Shaping a minibinder against a phage adenine methyltransferase

The target is an adenine methyltransferase from Caudoviricetes, the tailed phages, or possibly one domain of that enzyme. Its site combines a helix bearing aromatic, aliphatic and acidic side chains with neighboring strands and loops.

Target sequence: MKQEYTYDSNTPVDIRDLWQTPQPYFQYWNDIYDFEMDVAAADYNHLCPRYFTETDDALTKDWAETNWCNPPYSDIGPWVEKAIEQVERGCVTVMLVPSNIDTKWFQRALESEYTRILIISGGRIKFIRADTQEPVGSNPRGSMFILFNPNTPNWSTPKIDTISNNFLKEFSYD

The starting binder, a 69-residue helical miniprotein: SELERLKDRISSNDPSAYREWFEVAKRQARERGNRRAYILAGNVYLELRLRERDDAIAEIDDVIELLEQ

Backbone model:
Amino acid sequence: MKQEYTYDSNTPVDIRDLWQTPQPYFQYWNDIYDFEMDVAAADYNHLCPRYFTETDDALTKDWAETNWCNPPYSDIGPWVEKAIEQVERGCVTVMLVPSNIDTKWFQRALESEYTRILIISGGRIKFIRADTQEPVGSNPRGSMFILFNPNTPNWSTPKIDTISNNFLKEFSYD
Amino acid sequence: SELERLKDRISSNDPSAYREWFEVAKRQARERGNRRAYILAGNVYLELRLRERDDAIAEIDDVIELLEQ
Repeated sequence: MKQEYTYDSNTPVDIRDLWQTPQPYFQYWNDIYDFEMDVAAADYNHLCPRYFTETDDALTKDWAETNWCNPPYSDIGPWVEKAIEQVERGCVTVMLVPSNIDTKWFQRALESEYTRILIISGGRIKFIRADTQEPVGSNPRGSMFILFNPNTPNWSTPKIDTISNNFLKEFSYD
Repeated sequence: SELERLKDRISSNDPSAYREWFEVAKRQARERGNRRAYILAGNVYLELRLRERDDAIAEIDDVIELLEQ
């Protein structure tokens, strides 16, 4: 998916800037980590009360103790590098990215001892348009979570697992 | 303690205790304002759901210690 540059006038001009993670996918992790900050957000599209927008330039700042990250897909690598830097400070990040495991940024994520991967299987996320609150018609990409967790045990290699899209999309906190 | 009793159930391969342990640990951490314990309890629960139970059990004592400071 290609993101078009727009002026920041508090009114979005590119509808792809309006794609939100559906609540069950966010809530699955938020139930566990109670995220303090959405590090790759916008005023019209954020999942946490505290958030960084493009103008804030999250890559130059320290993150919170628990972070949600749905980075721009045009340049994921710097976000992976930043999440590795922040996990070494003791910060948890859950990053939602395309399931392209043959990329340099995925290989870099695997080089961190704090990394865990959960590949979403059996379906694709139907992201929500922020302006209409309706699902997008189609999503051309599979997704996965990269967990950067300072409490990860000392494994010789990062653990890679799958999690069902059907389970995630129906998740509710009891 | 309730967390120790639930640990015993987890050690006896009772998966119904996984969420129960997590909810009790989370509640105690919130009552004490202990965010480290809250996050670590979350990590234990994730490990119970996605990993070897033995690894999670080893970390439960760390959560209890944090809560008892």

The binder meets the site mainly through its second and third helices. Every structure and binding change described here is a computational prediction, not an observation. Each step alters the working design, the best so far, and is judged against it.

In step 1, Y45→E is predicted to be binding-neutral. The tyrosine, on helix 3, only grazes target I32, while the glutamate lies near the like-charged target D31. New salt bridges from binder E52 and D55 to target K159 may offset that repulsion. The starting sequence remains the working design.

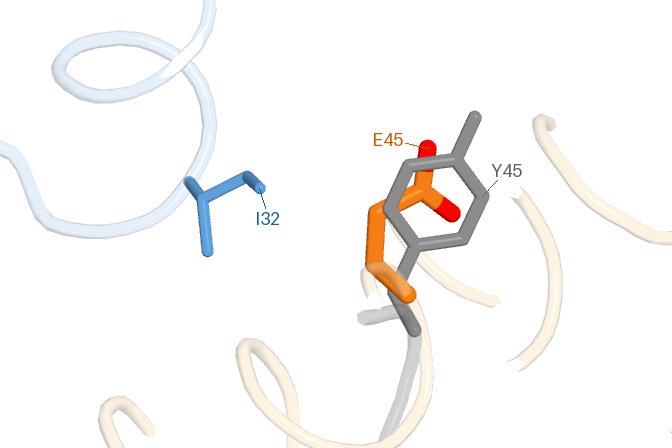
Y45→E beside target I32, with the old side chain gray, the new one orange and target residues blue. Each close-up shows one of several predicted models, with close polar atoms joined by dashes; only those that persist from model to model count as bonds in the text.

In step 2, R19→I weakens the predicted association relative to the working design. On helix 2, the arginine forms a salt bridge with target D31 and rests against target Y173. Isoleucine is uncharged and hardly reaches Y173, which probably explains the loss. R19 stays.

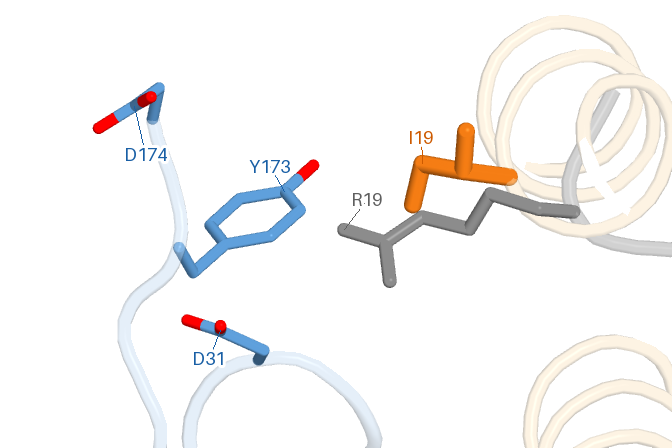
R19→I with target D31, Y173 and D174.

For the binder carrying R35→M, in step 3, the modelled association is on par with the working design. This helix 3 arginine forms salt bridges with target D34, E36 and E65, whereas methionine simply packs against E65. That exposed charge network seems dispensable, perhaps because binder K26 now pairs with D34. The substitution is not adopted.

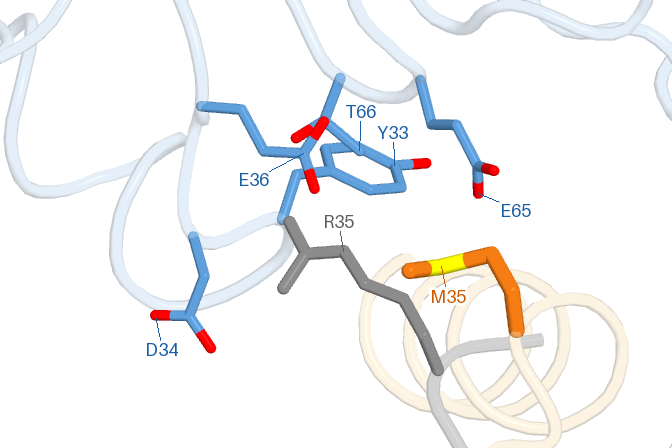
R35→M among target Y33, D34, E36, E65 and T66.

In step 4, R35→Y + E59→Y is computed to be binding-neutral. Y35 trades the salt bridges for hydrogen bonds to the backbone of target E65 and G90. On helix 4, where E59 has no steady partner, Y59 lies against target W155 and bonds to the S156 backbone. The new contacts bring no net benefit, and neither substitution is kept.

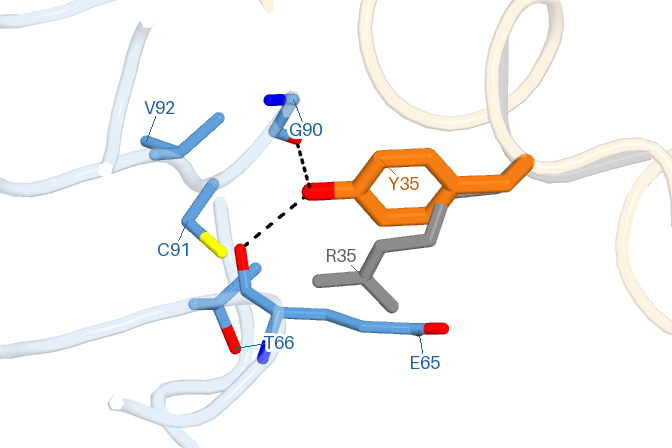
R35→Y near target E65, T66, G90, C91 and V92, with the old binder laid onto the new pose.

In step 5, F22→I + K26→I greatly weakens the predicted association. On helix 2, F22 covers target I32, and K26 pairs with target D31 and hydrogen-bonds to Y173. Isoleucines offer neither ring nor charge, but the variant cannot be placed reliably and the two effects cannot be separated. Both are dropped.

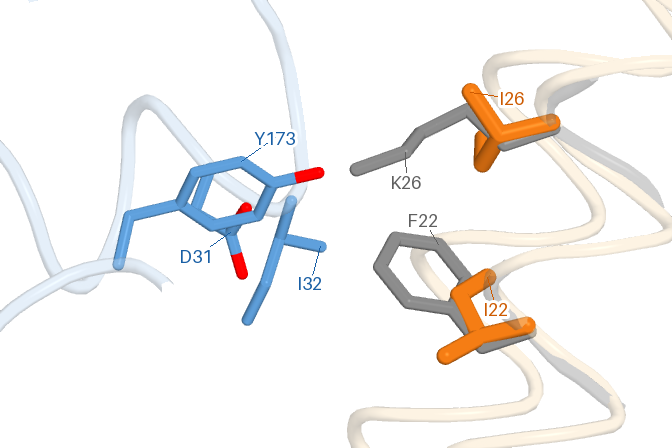
F22→I + K26→I near target D31, I32 and Y173, laid onto the working design's pose.

With E23→L + L40→P, in step 6, the predicted association matches that of the working design. Losing E23 removes both a hydrogen bond to target Y173 and a repulsion with target D31, which may cancel, and L23 finds no lasting partner. P40 sits against target N151, which L40 only brushes, though proline can strain a helix. The pair is not kept.

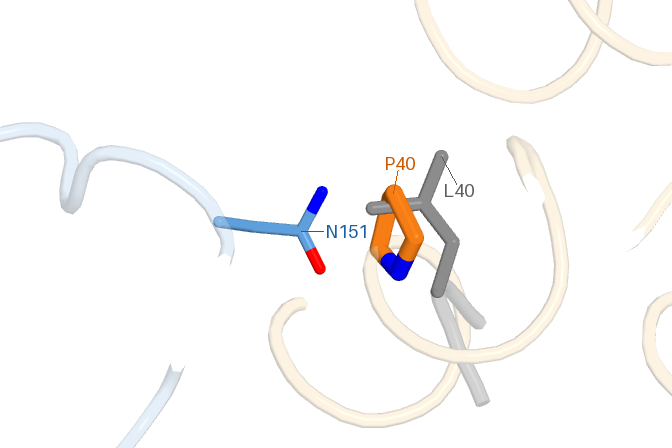
L40→P beside target N151.

In step 7, K26→R + L46→A is a predicted loss for binding. Arginine preserves the charge that pairs with target D31, but alanine removes most of a helix 3 side chain nestled against target W29 and I32. Lost hydrophobic packing is a plausible cause, although no dependable pose confirms it. Both are discarded.

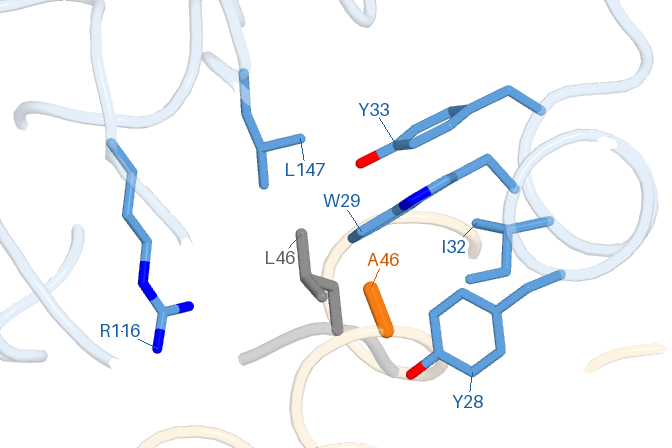
L46→A among target Y28, W29, I32, Y33, R116 and L147.

In step 8, R35→Q + L46→A sharply weakens the computed association relative to the working design. Glutamine gives up the salt bridges, and the resulting pose is uncertain. Since methionine shows that those bridges can be spared, suspicion falls again on the shortened binder residue 46. Neither substitution is retained.

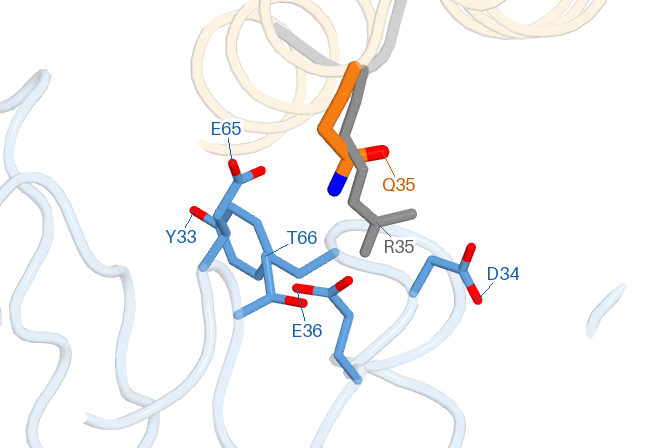
R35→Q near target Y33, D34, E36, E65 and T66, laid onto the working design's pose.

For the binder carrying R35→A + L46→I, in step 9, the predicted association is strongly disfavored. Isoleucine is as large as leucine but branches nearer the backbone, so it may fit poorly against target W29 and I32. With the arginine also truncated and no trustworthy pose, that remains an inference. The working design stands.

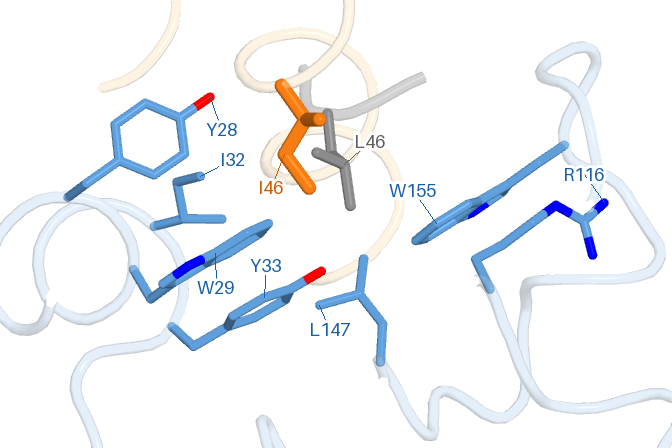
L46→I among target Y28, W29, I32, Y33, R116, L147 and W155.

In step 10, R35→F + N43→Q is a large predicted loss for binding. Binder N43, on helix 3, hydrogen-bonds to target Y33 and N149, and glutamine's extra carbon could misplace the amide. Tyrosine is tolerated at 35, which points toward Q43, but neither substitution is tested alone and the placement is unreliable. Both are set aside.

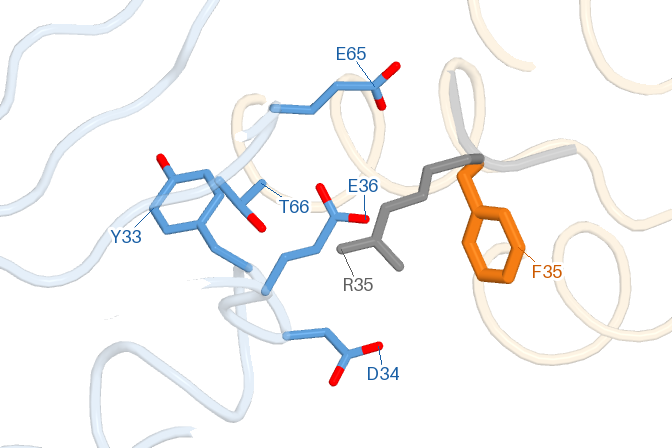
R35→F near target Y33, D34, E36, E65 and T66, laid onto the working design's pose.

In step 11, F22→L + K26→A greatly weakens the modelled association. As in step 5, the ring over target I32 and the charge beside target D31 disappear together, and no convincing pose emerges. At least one of them seems important, so both residues stay for now.

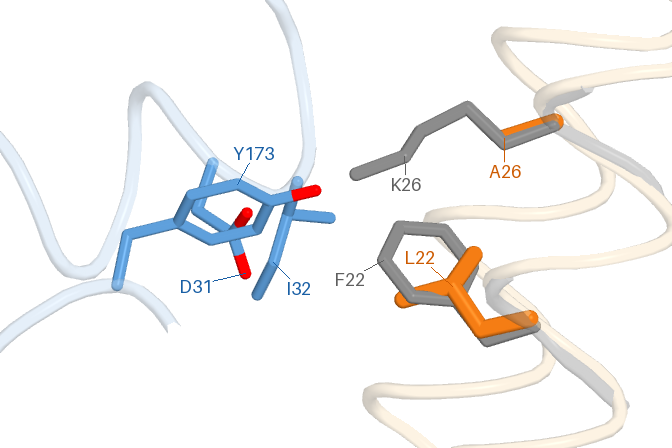
F22→L + K26→A near target D31, I32 and Y173, laid onto the working design's pose.

With D55→E, in step 12, the predicted association is favored over the working design. The aspartate on helix 4 has no steady target contact, and the longer glutamate just reaches target N151, N154 and W155. Elsewhere, binder Y45 settles against target I32, while binder N43 loses its bond to Y33. These small shifts do not clearly explain the gain. E55 joins the working design.

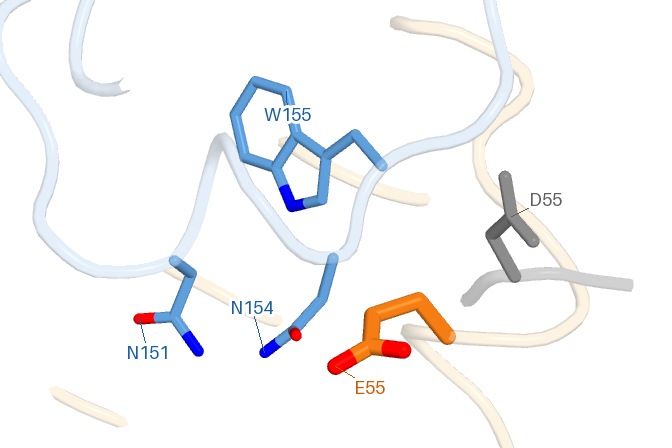
D55→E near target N151, N154 and W155.

In step 13, F22→H + E47→M is a predicted gain for binding. Histidine keeps a ring against target I32 and adds a hydrogen bond to its backbone. On helix 3, methionine gives up the glutamate's hydrogen bond to target W155 but still packs there, and its flexible, nonpolar chain should suit the indole. Binder N43 also regains target Y33. Either substitution could be responsible, and both are carried forward.

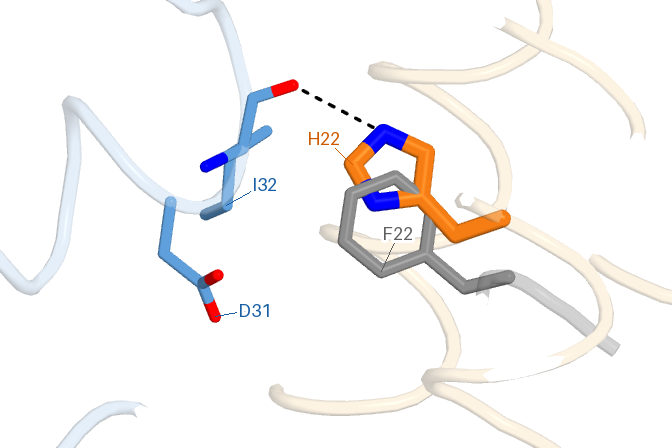
F22→H beside target D31 and I32.

In step 14, R35→E strengthens the predicted association relative to the working design. By now the arginine pairs with target E65 and bonds to the backbone of R89 and G90. Glutamate lies against E65 despite their like charges, so local contacts do not explain the gain. A new, distant salt bridge from binder E52 to target R116 may contribute. E35 is kept.

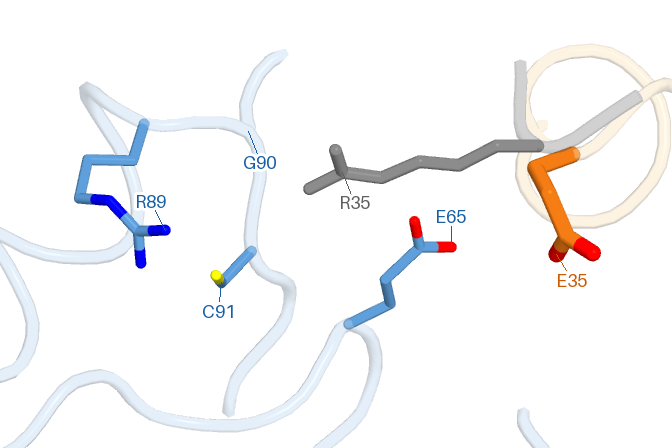
R35→E near target E65, R89, G90 and C91.

For the binder carrying L40→K + Y45→F, in step 15, the computed association is favored over the working design. Lysine rests against target N151 as leucine does, with a charged tip better suited to solvent. Phenylalanine gives up the hydrogen bond that Y45 now makes to target D31 but stays on I32, and binder R49 moves against D31. Losing the hydroxyl may make room for R49, though the credit cannot be divided. Both enter the working design.

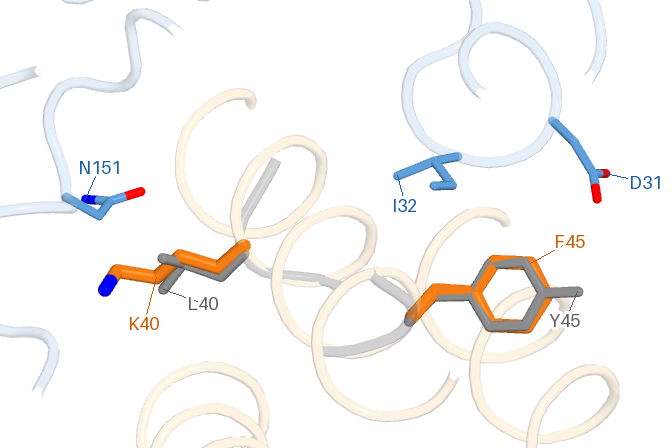
L40→K + Y45→F with target D31, I32 and N151.

In step 16, I39→M is a large predicted loss for binding. The isoleucine, on helix 3, packs against target V92, and methionine reaches P150 as well. However, binder K40 leaves target N151 and the salt bridge from binder E52 to target R116 disappears, suggesting that the longer side chain disturbs how the binder sits. I39 stays.

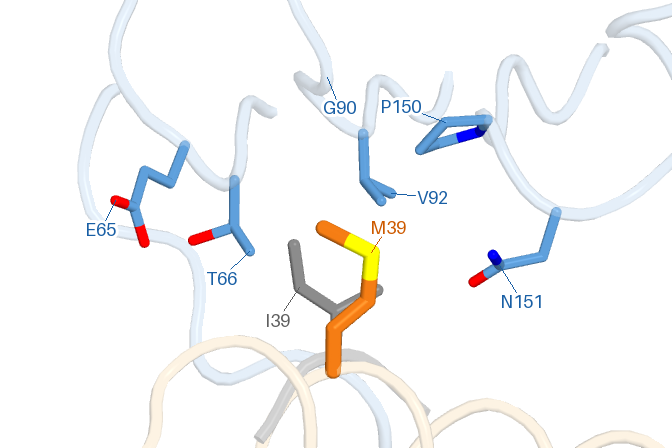
I39→M among target E65, T66, G90, V92, P150 and N151.

In step 17, H22→Y greatly weakens the predicted association. Tyrosine keeps histidine's contacts with target I32 and adds a hydrogen bond to the D31 backbone, so the contacts do not account for the loss. The longer ring system may simply fit less comfortably. H22 is retained.

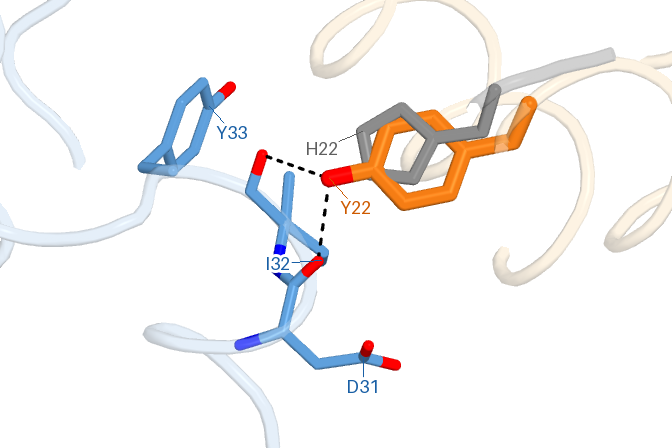
H22→Y beside target D31, I32 and Y33.

The best design overall comes from step 15 and carries F22→H + R35→E + L40→K + Y45→F + E47→M + D55→E. It is predicted to bind far better than the start, with a confidently modelled interface.

Final sequence: SELERLKDRISSNDPSAYREWHEVAKRQARERGNERAYIKAGNVFLMLRLRERDEAIAEIDDVIELLEQ

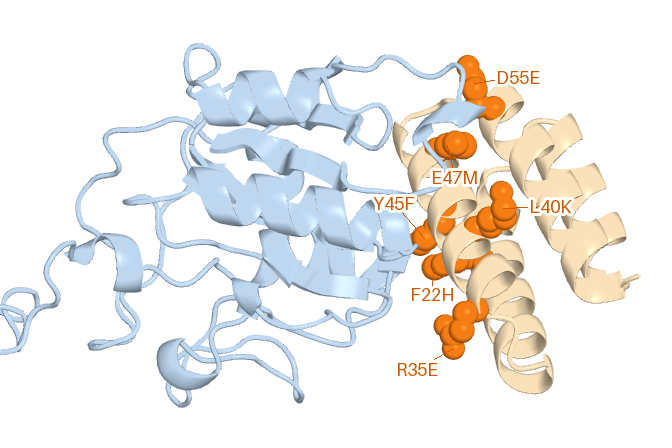
The final complex, with the target pale blue, the binder pale orange and the substituted side chains as orange spheres.

The predictions favor a binder that covers the target's hydrophobic patches with closely fitting side chains. Binder L46 and F45 gather around target W29 and I32, with I39 on V92, M47 on W155 and L50 on L118. Position 22 does best with histidine, paired here with M47, which both covers target I32 and bonds to its backbone. Binder N43 supplies a short amide for target Y33, N149 and N151.

Around this core, the predictions favor positive binder residues, R19, K26 and R49, facing target D31 and D34, and the acidic E52 facing target R116. Glutamate is preferred at binder 35 and 55 for reasons that remain unclear, and position 40 accepts lysine.

The clearest things to avoid are isoleucine at 19, methionine at 39 and tyrosine at 22. Replacing L46, N43 or K26 also looks risky, although those changes are only tested in pairs. On this surface, an added contact is no guarantee of better predicted binding.